The target was the ribonuclease P protein component from the Microgenomates group.

Target sequence: MLPSDRTLKATEYDKVKKLGKVYQSNSFQLLINDRKDKNLTKFGFIISNNVDKLAVHRNRVKRAMRESARQTMFSIPNGMDMIFIAKQNIVKMTTDEIMKEMKEYLLNTRFN

Starting minibinder sequence: MTKAEKIAALQAIMARYEELFKKMPALIANSSGEARERLDEIHKEMSQAYLAIYDEVEKLQDELDAEQ

All structures and outcomes below were computed predictions, and none was measured in a laboratory.

The first mutant carried Q11N and L51I. In the binder's first helix, Q11 had hydrogen-bonded to the backbone of target N50; in its second, L51 had rested against target I85. Predicted binding increased, and the mutant became the current lead. N11 bonded to target N50 and, through its own backbone, to target Q88, while I51 kept the leucine's contact. The shorter amide or the β-branched side chain may have fitted more snugly.

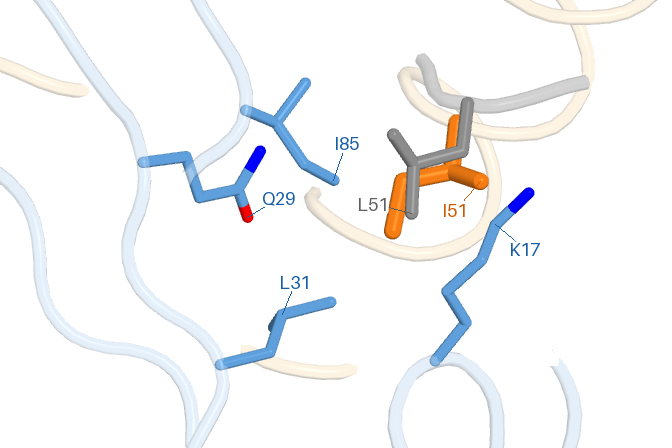
L51I near target K17, Q29, L31 and I85, with the old side chain gray, the new one orange and target residues blue. These views use one predicted model apiece and draw its polar contacts as dashes; only those that persist from model to model count as bonds in the text.

F21Y and K44R replaced a phenylalanine lying against target Q24 and a lysine that touched target V22 and bonded to the backbone of target K17, K18 and G20. Estimated affinity was far lower than that of the current lead. No reliable pose emerged, so contacts could not explain the loss.

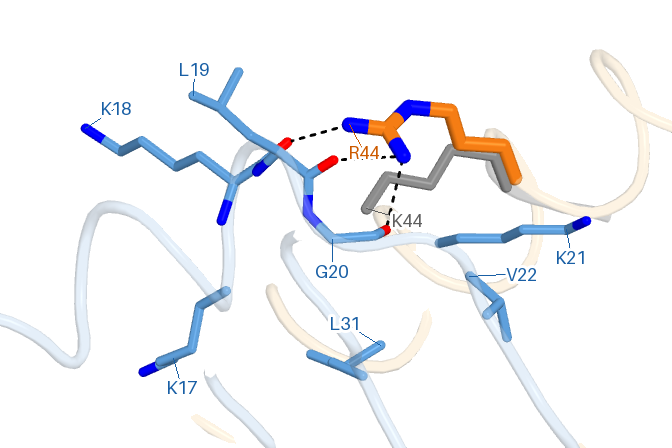
K44R beside target residues K17 through V22 and L31.

N11Y, E58R and Q61E came next. Binder N11 had bonded to target N50 and Q88, while E58 and Q61 had touched target S48 and N49, respectively. The modelled complex was much less stable. Y11 and E61 found hydrogen bonds in the target loop, but R58 had no lasting partner, and binder V57 left target N50. Arginine may have been a poor match for this lysine-rich target.

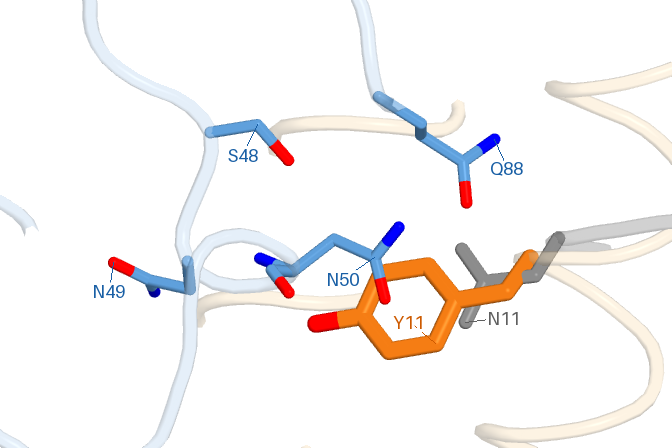
N11Y with target S48, N49, N50 and Q88.

E18G was paired with Y54F. Binder E18 had contacted target K87 and Q88, and Y54 had nestled among target I46, S48, V51 and I85, bonding to the backbone of target S48 and A86. Predicted affinity improved greatly, and both swaps were kept. F54 retained target I46 and I85, while G18 only grazed target Q24. The binder shifted, bringing its F21, K22 and P25 against target V22, Q24 and Y23, respectively. Shedding the old polar contacts may have freed it to settle along this strand.

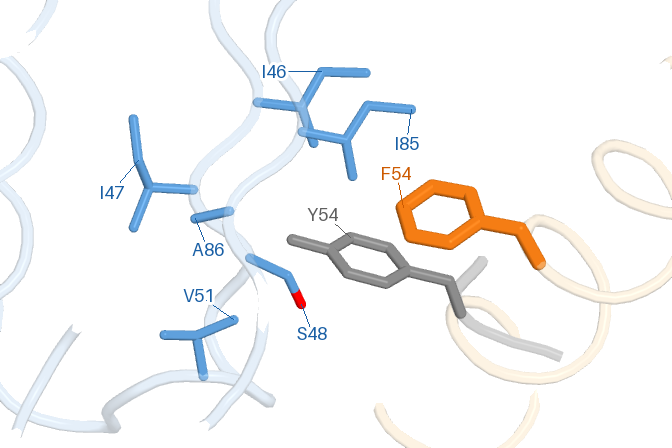
Y54F among target I46, S48, V51, I85 and A86.

A15E, S31A and D40E altered two residues without steady target contacts and an aspartate salt-bridged to target K21. Relative to the current lead, the computed interaction was stronger, and all three swaps were carried forward. E40 kept the bridge, E15 brushed target K87, and A31 stayed unengaged. Binder N11 and V57 gained contacts with target N50, as did binder K44 with target L19. Longer reach or added negative charge plausibly suited the target's lysines.

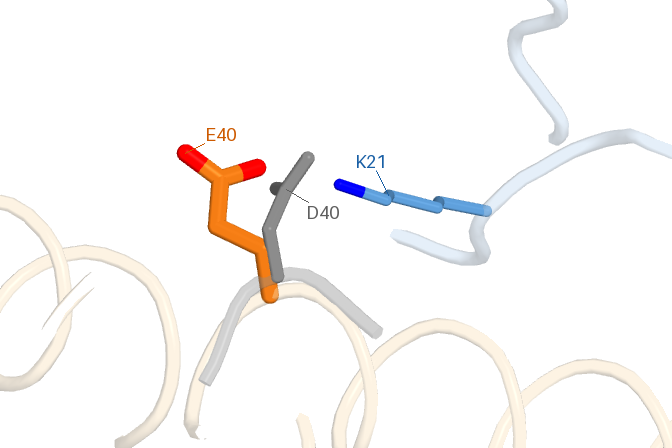
D40E next to target K21.

K22M and K44E removed two binder lysines, the first touching target Q24 and the second lying against target L19 and K21, with a bond to the L19 backbone. Predicted binding decreased sharply. The mutant could not be placed with confidence. Both replacements of binder K44 had now accompanied such a result, suggesting that lysine mattered there, although neither was tested alone.

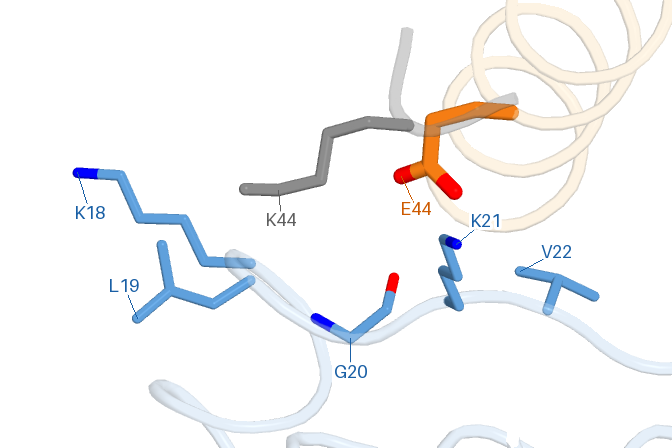
K44E alongside target K18 through V22.

S47D, I51M and Q68N were made together. Binder S47 had sat against target K21 and V22, bonding to the latter's backbone; I51 had touched target K17 and V22; and Q68 had skimmed target K53. Affinity was estimated to be far below that of the current lead. With no dependable pose, the cause remained uncertain, though burying a charge in the serine's place could have been costly.

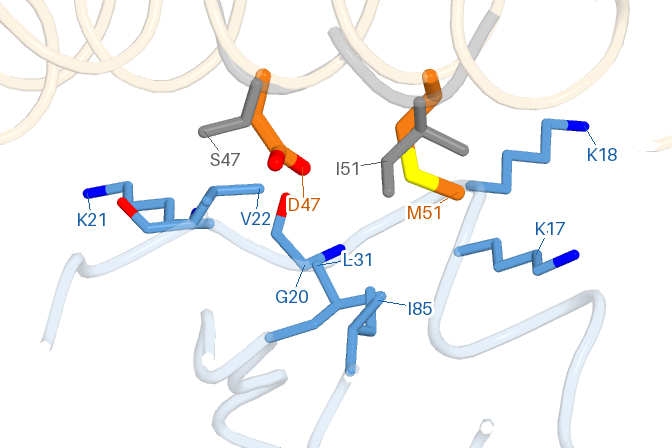
I51M and S47D laid onto the earlier design's pose, near target K17, K21, V22 and L31.

E15K, E40Y and D62P replaced three acidic residues. E40 had formed the salt bridge with target K21, while E15 and D62 had lightly touched target K87 and N49, respectively. The complex was predicted to be less stable. Y40 only grazed target K21 and N112, and K15 and P62 held no steady contact. The lost charge pair probably contributed, and proline may have disturbed the second helix.

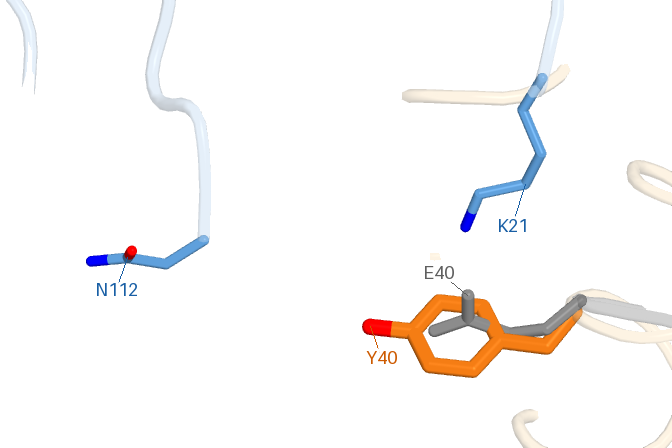
E40Y with target K21 and N112.

D55G, D62S and D65S exchanged three aspartates of the second helix. D55 and D65 had formed salt bridges with target K17 and K53, respectively, and D62 had just reached target N49. Predicted affinity worsened substantially. None of the new residues engaged the target steadily. Losing two salt bridges was the likeliest cause, perhaps compounded by glycine loosening the helix.

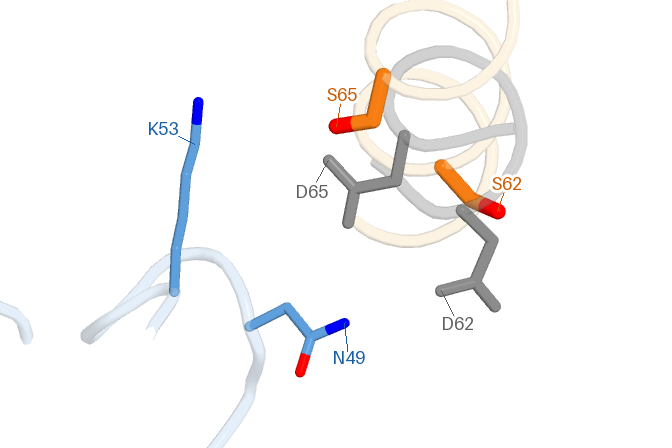
D65S and D62S near target N49 and K53.

V57I and Q61L changed two residues resting on target N50; the glutamine had also hydrogen-bonded to it and touched target N49. The modelled interaction was weaker than in the current lead. L61 still met target N50 but could not supply the bond, I57 lost steady contact, and binder F54 left target I46. This asparagine-bearing loop appeared to prefer a polar partner.

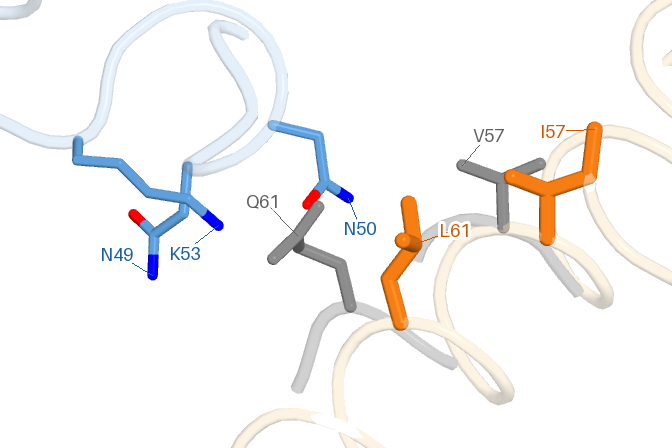
Q61L and V57I beside target N49, N50 and K53.

G18P and A35T replaced a glycine in faint contact with target Q24 and an alanine with no steady partner. The predicted change in binding was a large decrease. P18 pressed against target Q24, but binder K22 lost its contact there, and binder Q61 lost its bond to target N50. T35 remained unengaged. Proline, lacking a backbone amide hydrogen, may have distorted the first helix.

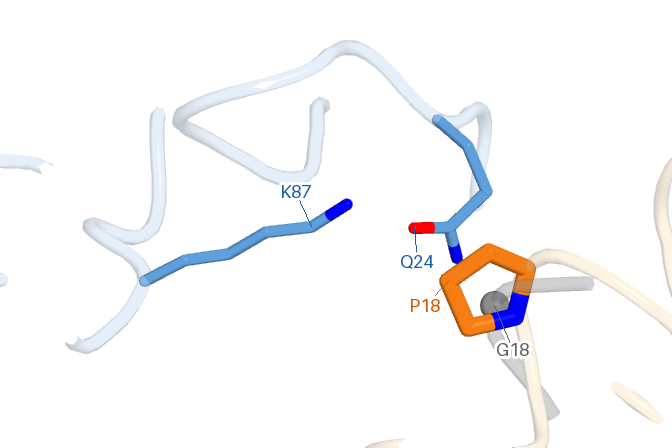
G18P with target Q24 and K87.

N11Q and I51L restored two starting residues, replacing an asparagine bonded to target N50 and an isoleucine lying against target K17 and V22. Estimated affinity was much lower than the current lead's. Q11 scarcely reached target N50, and binder V57 and Q61 lost contacts with the same loop, although L51 added one with target L31. As in the first mutant, the N11 and I51 pair was favored, possibly for seating the binder against that loop.

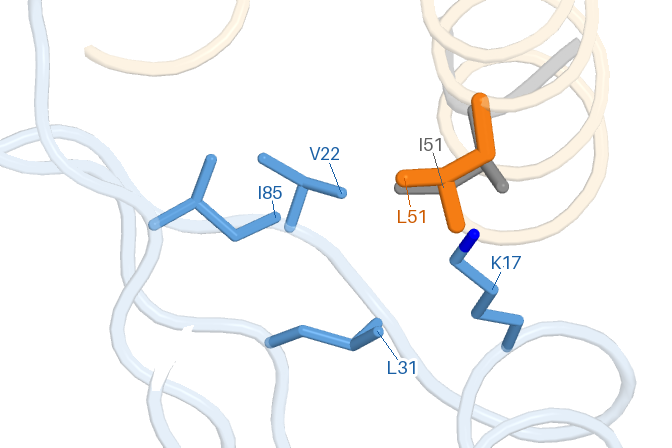
I51L among target K17, V22, L31 and I85.

Y50H and F54W altered two aromatic residues. Binder Y50 had touched target V22 and hydrogen-bonded to target Q29, while F54 had covered target I46 and I85. The computed complex was far less stable. Both new rings kept those partners, so their own contacts did not explain the result. Binder N11, V57 and Q61 lost contacts with target N49 or N50, hinting that different ring sizes had disturbed the neighboring fit.

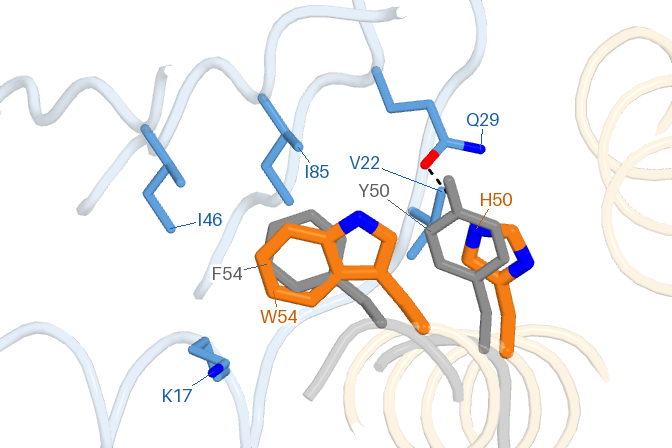
F54W and Y50H with target V22, Q29, I46 and I85.

H43D was combined with D65S. Binder H43 had lain against target K21 and Y23 and bonded to the backbone of target V22, while D65 had paired with target K53. Predicted affinity dropped steeply. D43 formed a salt bridge with target K21 but lost the histidine's other contacts, and S65 had no steady partner. One new charge pair apparently could not replace the ring's interactions and the lost bridge.

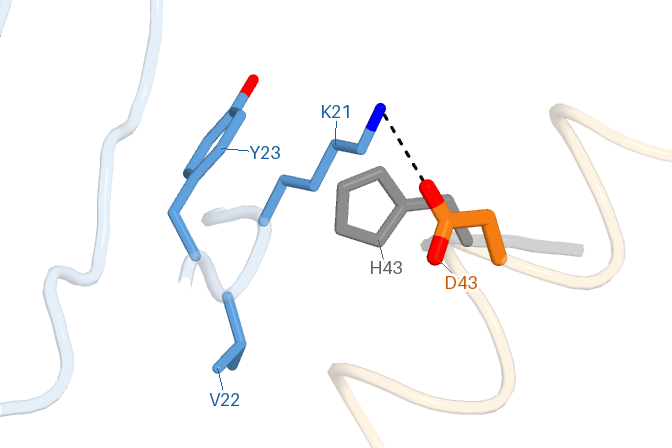
H43D beside target K21, V22 and Y23.

G18P and K22E both faced target Q24, which the glycine had grazed and the lysine had rested against. Relative to the current lead, the predicted interaction was much weaker. P18 again met target Q24, whereas E22 made no lasting contact. A second large loss with this proline supported helix distortion as a cause, though the charge reversal may also have contributed.

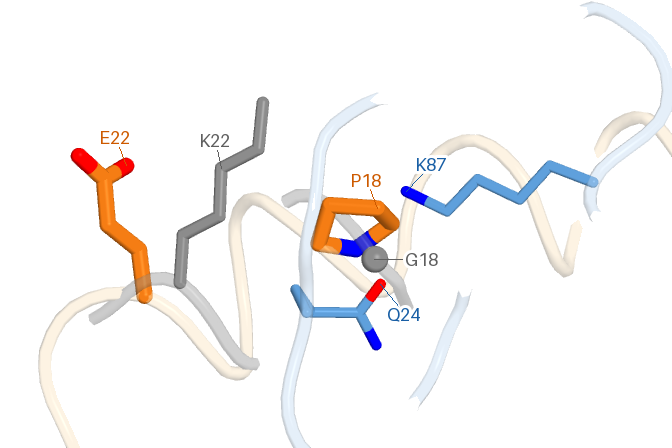
G18P and K22E near target Q24 and K87.

N11F, P25Q and E58K followed. Binder N11 and E58 had hydrogen-bonded to target N50 and S48, respectively, and P25 had leaned on target Y23. Computed binding decreased. Q25 kept the proline's contact and added a bond to the backbone of target Q24, but F11 lay against target Q88 instead of N50, and K58 found no steady partner. A looser hold on the target loop probably outweighed the new bond.

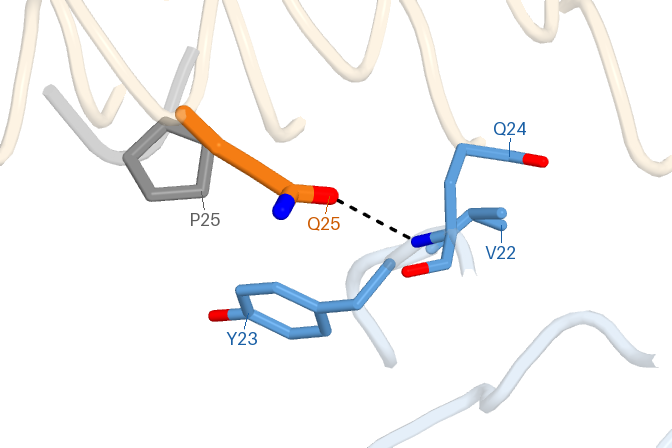
P25Q alongside target V22, Y23 and Q24.

F21Y and E40Q changed the ring touching target V22 and the glutamate paired with target K21. Affinity was estimated to be lower than that of the current lead. Y21 kept its contact and gained a hydrogen bond to target Q24, while Q40 merely brushed target K21. As with E40Y, removal of the salt bridge offered the simplest explanation.

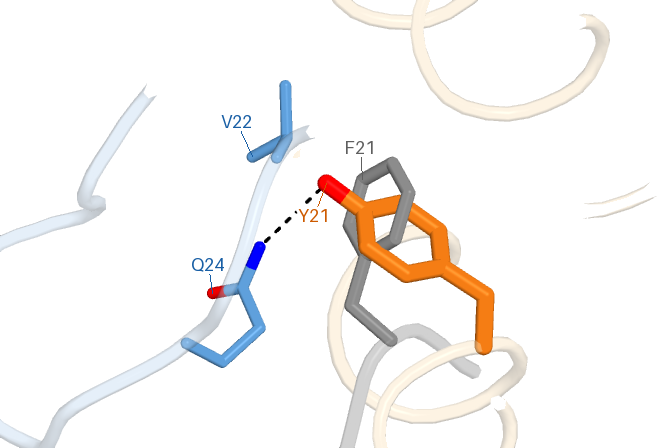
F21Y with target V22 and Q24.

I51L and D55L replaced the isoleucine against target K17 and V22 and the aspartate salt-bridged to that same lysine. The modelled complex was markedly less stable. Both leucines touched target K17, and L51 also met target G20, V22 and L31. However, the pose shifted, binder F54 left target I46, and binder K22 approached the like charge of target K87. The added packing, and a new bridge from binder E58 to target K17, seemingly failed to offset this displacement.

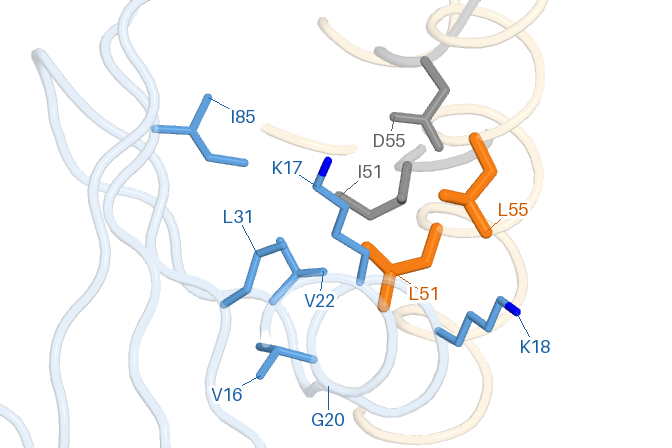
I51L and D55L among target K17, G20, V22 and L31.

K22H, H43W and S47Y were introduced together. Binder K22 had touched target Q24, while H43 and S47 had both contacted target K21 and bonded to the backbone of target V22. Predicted affinity worsened greatly. No trustworthy pose was obtained, but the larger rings at positions 43 and 47 may have crowded the helix's close approach to the target strand.

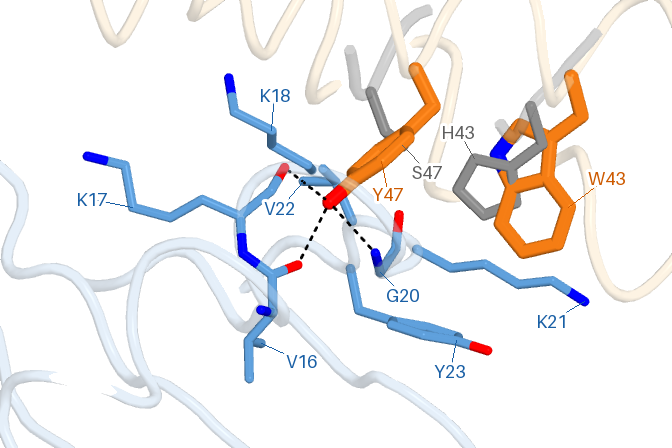
S47Y and H43W laid onto the earlier design's pose, near target G20, K21, V22 and Y23.

The best design overall was the fifth mutant, which carried Q11N, A15E, E18G, S31A, D40E, L51I and Y54F. It was predicted to bind far better than the starting design, with a confidently modelled interface.

Final sequence: MTKAEKIAALNAIMERYGELFKKMPALIANASGEARERLEEIHKEMSQAYIAIFDEVEKLQDELDAEQ

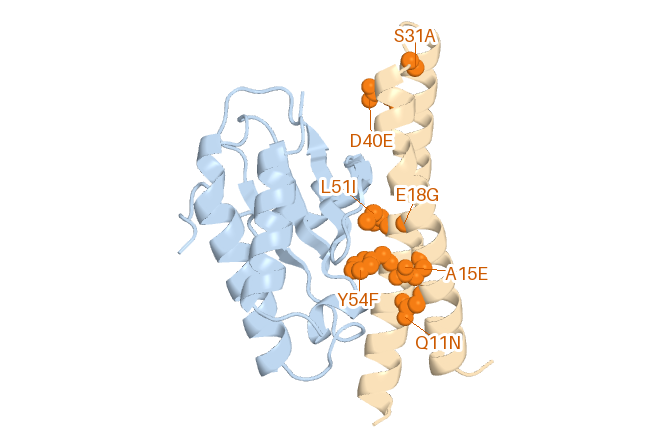
The whole final complex, with the target pale blue, the binder pale orange and side chains that differ from the start as orange spheres.

Overall, the predictions favored a binder whose second helix laid a compact hydrophobic patch on the target: I51 against target K17 and V22, F54 on target I46 and I85, and Y50 on target V22 with a hydrogen bond to target Q29. Beside this patch, they favored binder H43, K44, Q48 and a small S47 bonding to the target backbone between K18 and V22. Acidic side chains at binder positions 40, 55 and 65 matched target K21, K17 and K53, respectively. The target loop from S48 to N50 was best served by hydrogen bonds from binder N11, E58 and Q61, supported by V57. On the first helix, F21, K22 and P25 lined the target strand from V22 to Q24, in a pose that arose with G18 and F54 together.

The predictions disfavored mutants that removed those salt bridges, replaced binder K44, put acidic or bulky residues at positions 43 and 47, placed a positive charge at 58, or introduced proline at 18 or 62. Mutants with leucine or methionine at 51, or tryptophan at 54, also fared poorly. Because every mutant combined several swaps, these preferences remained inferences for any single position.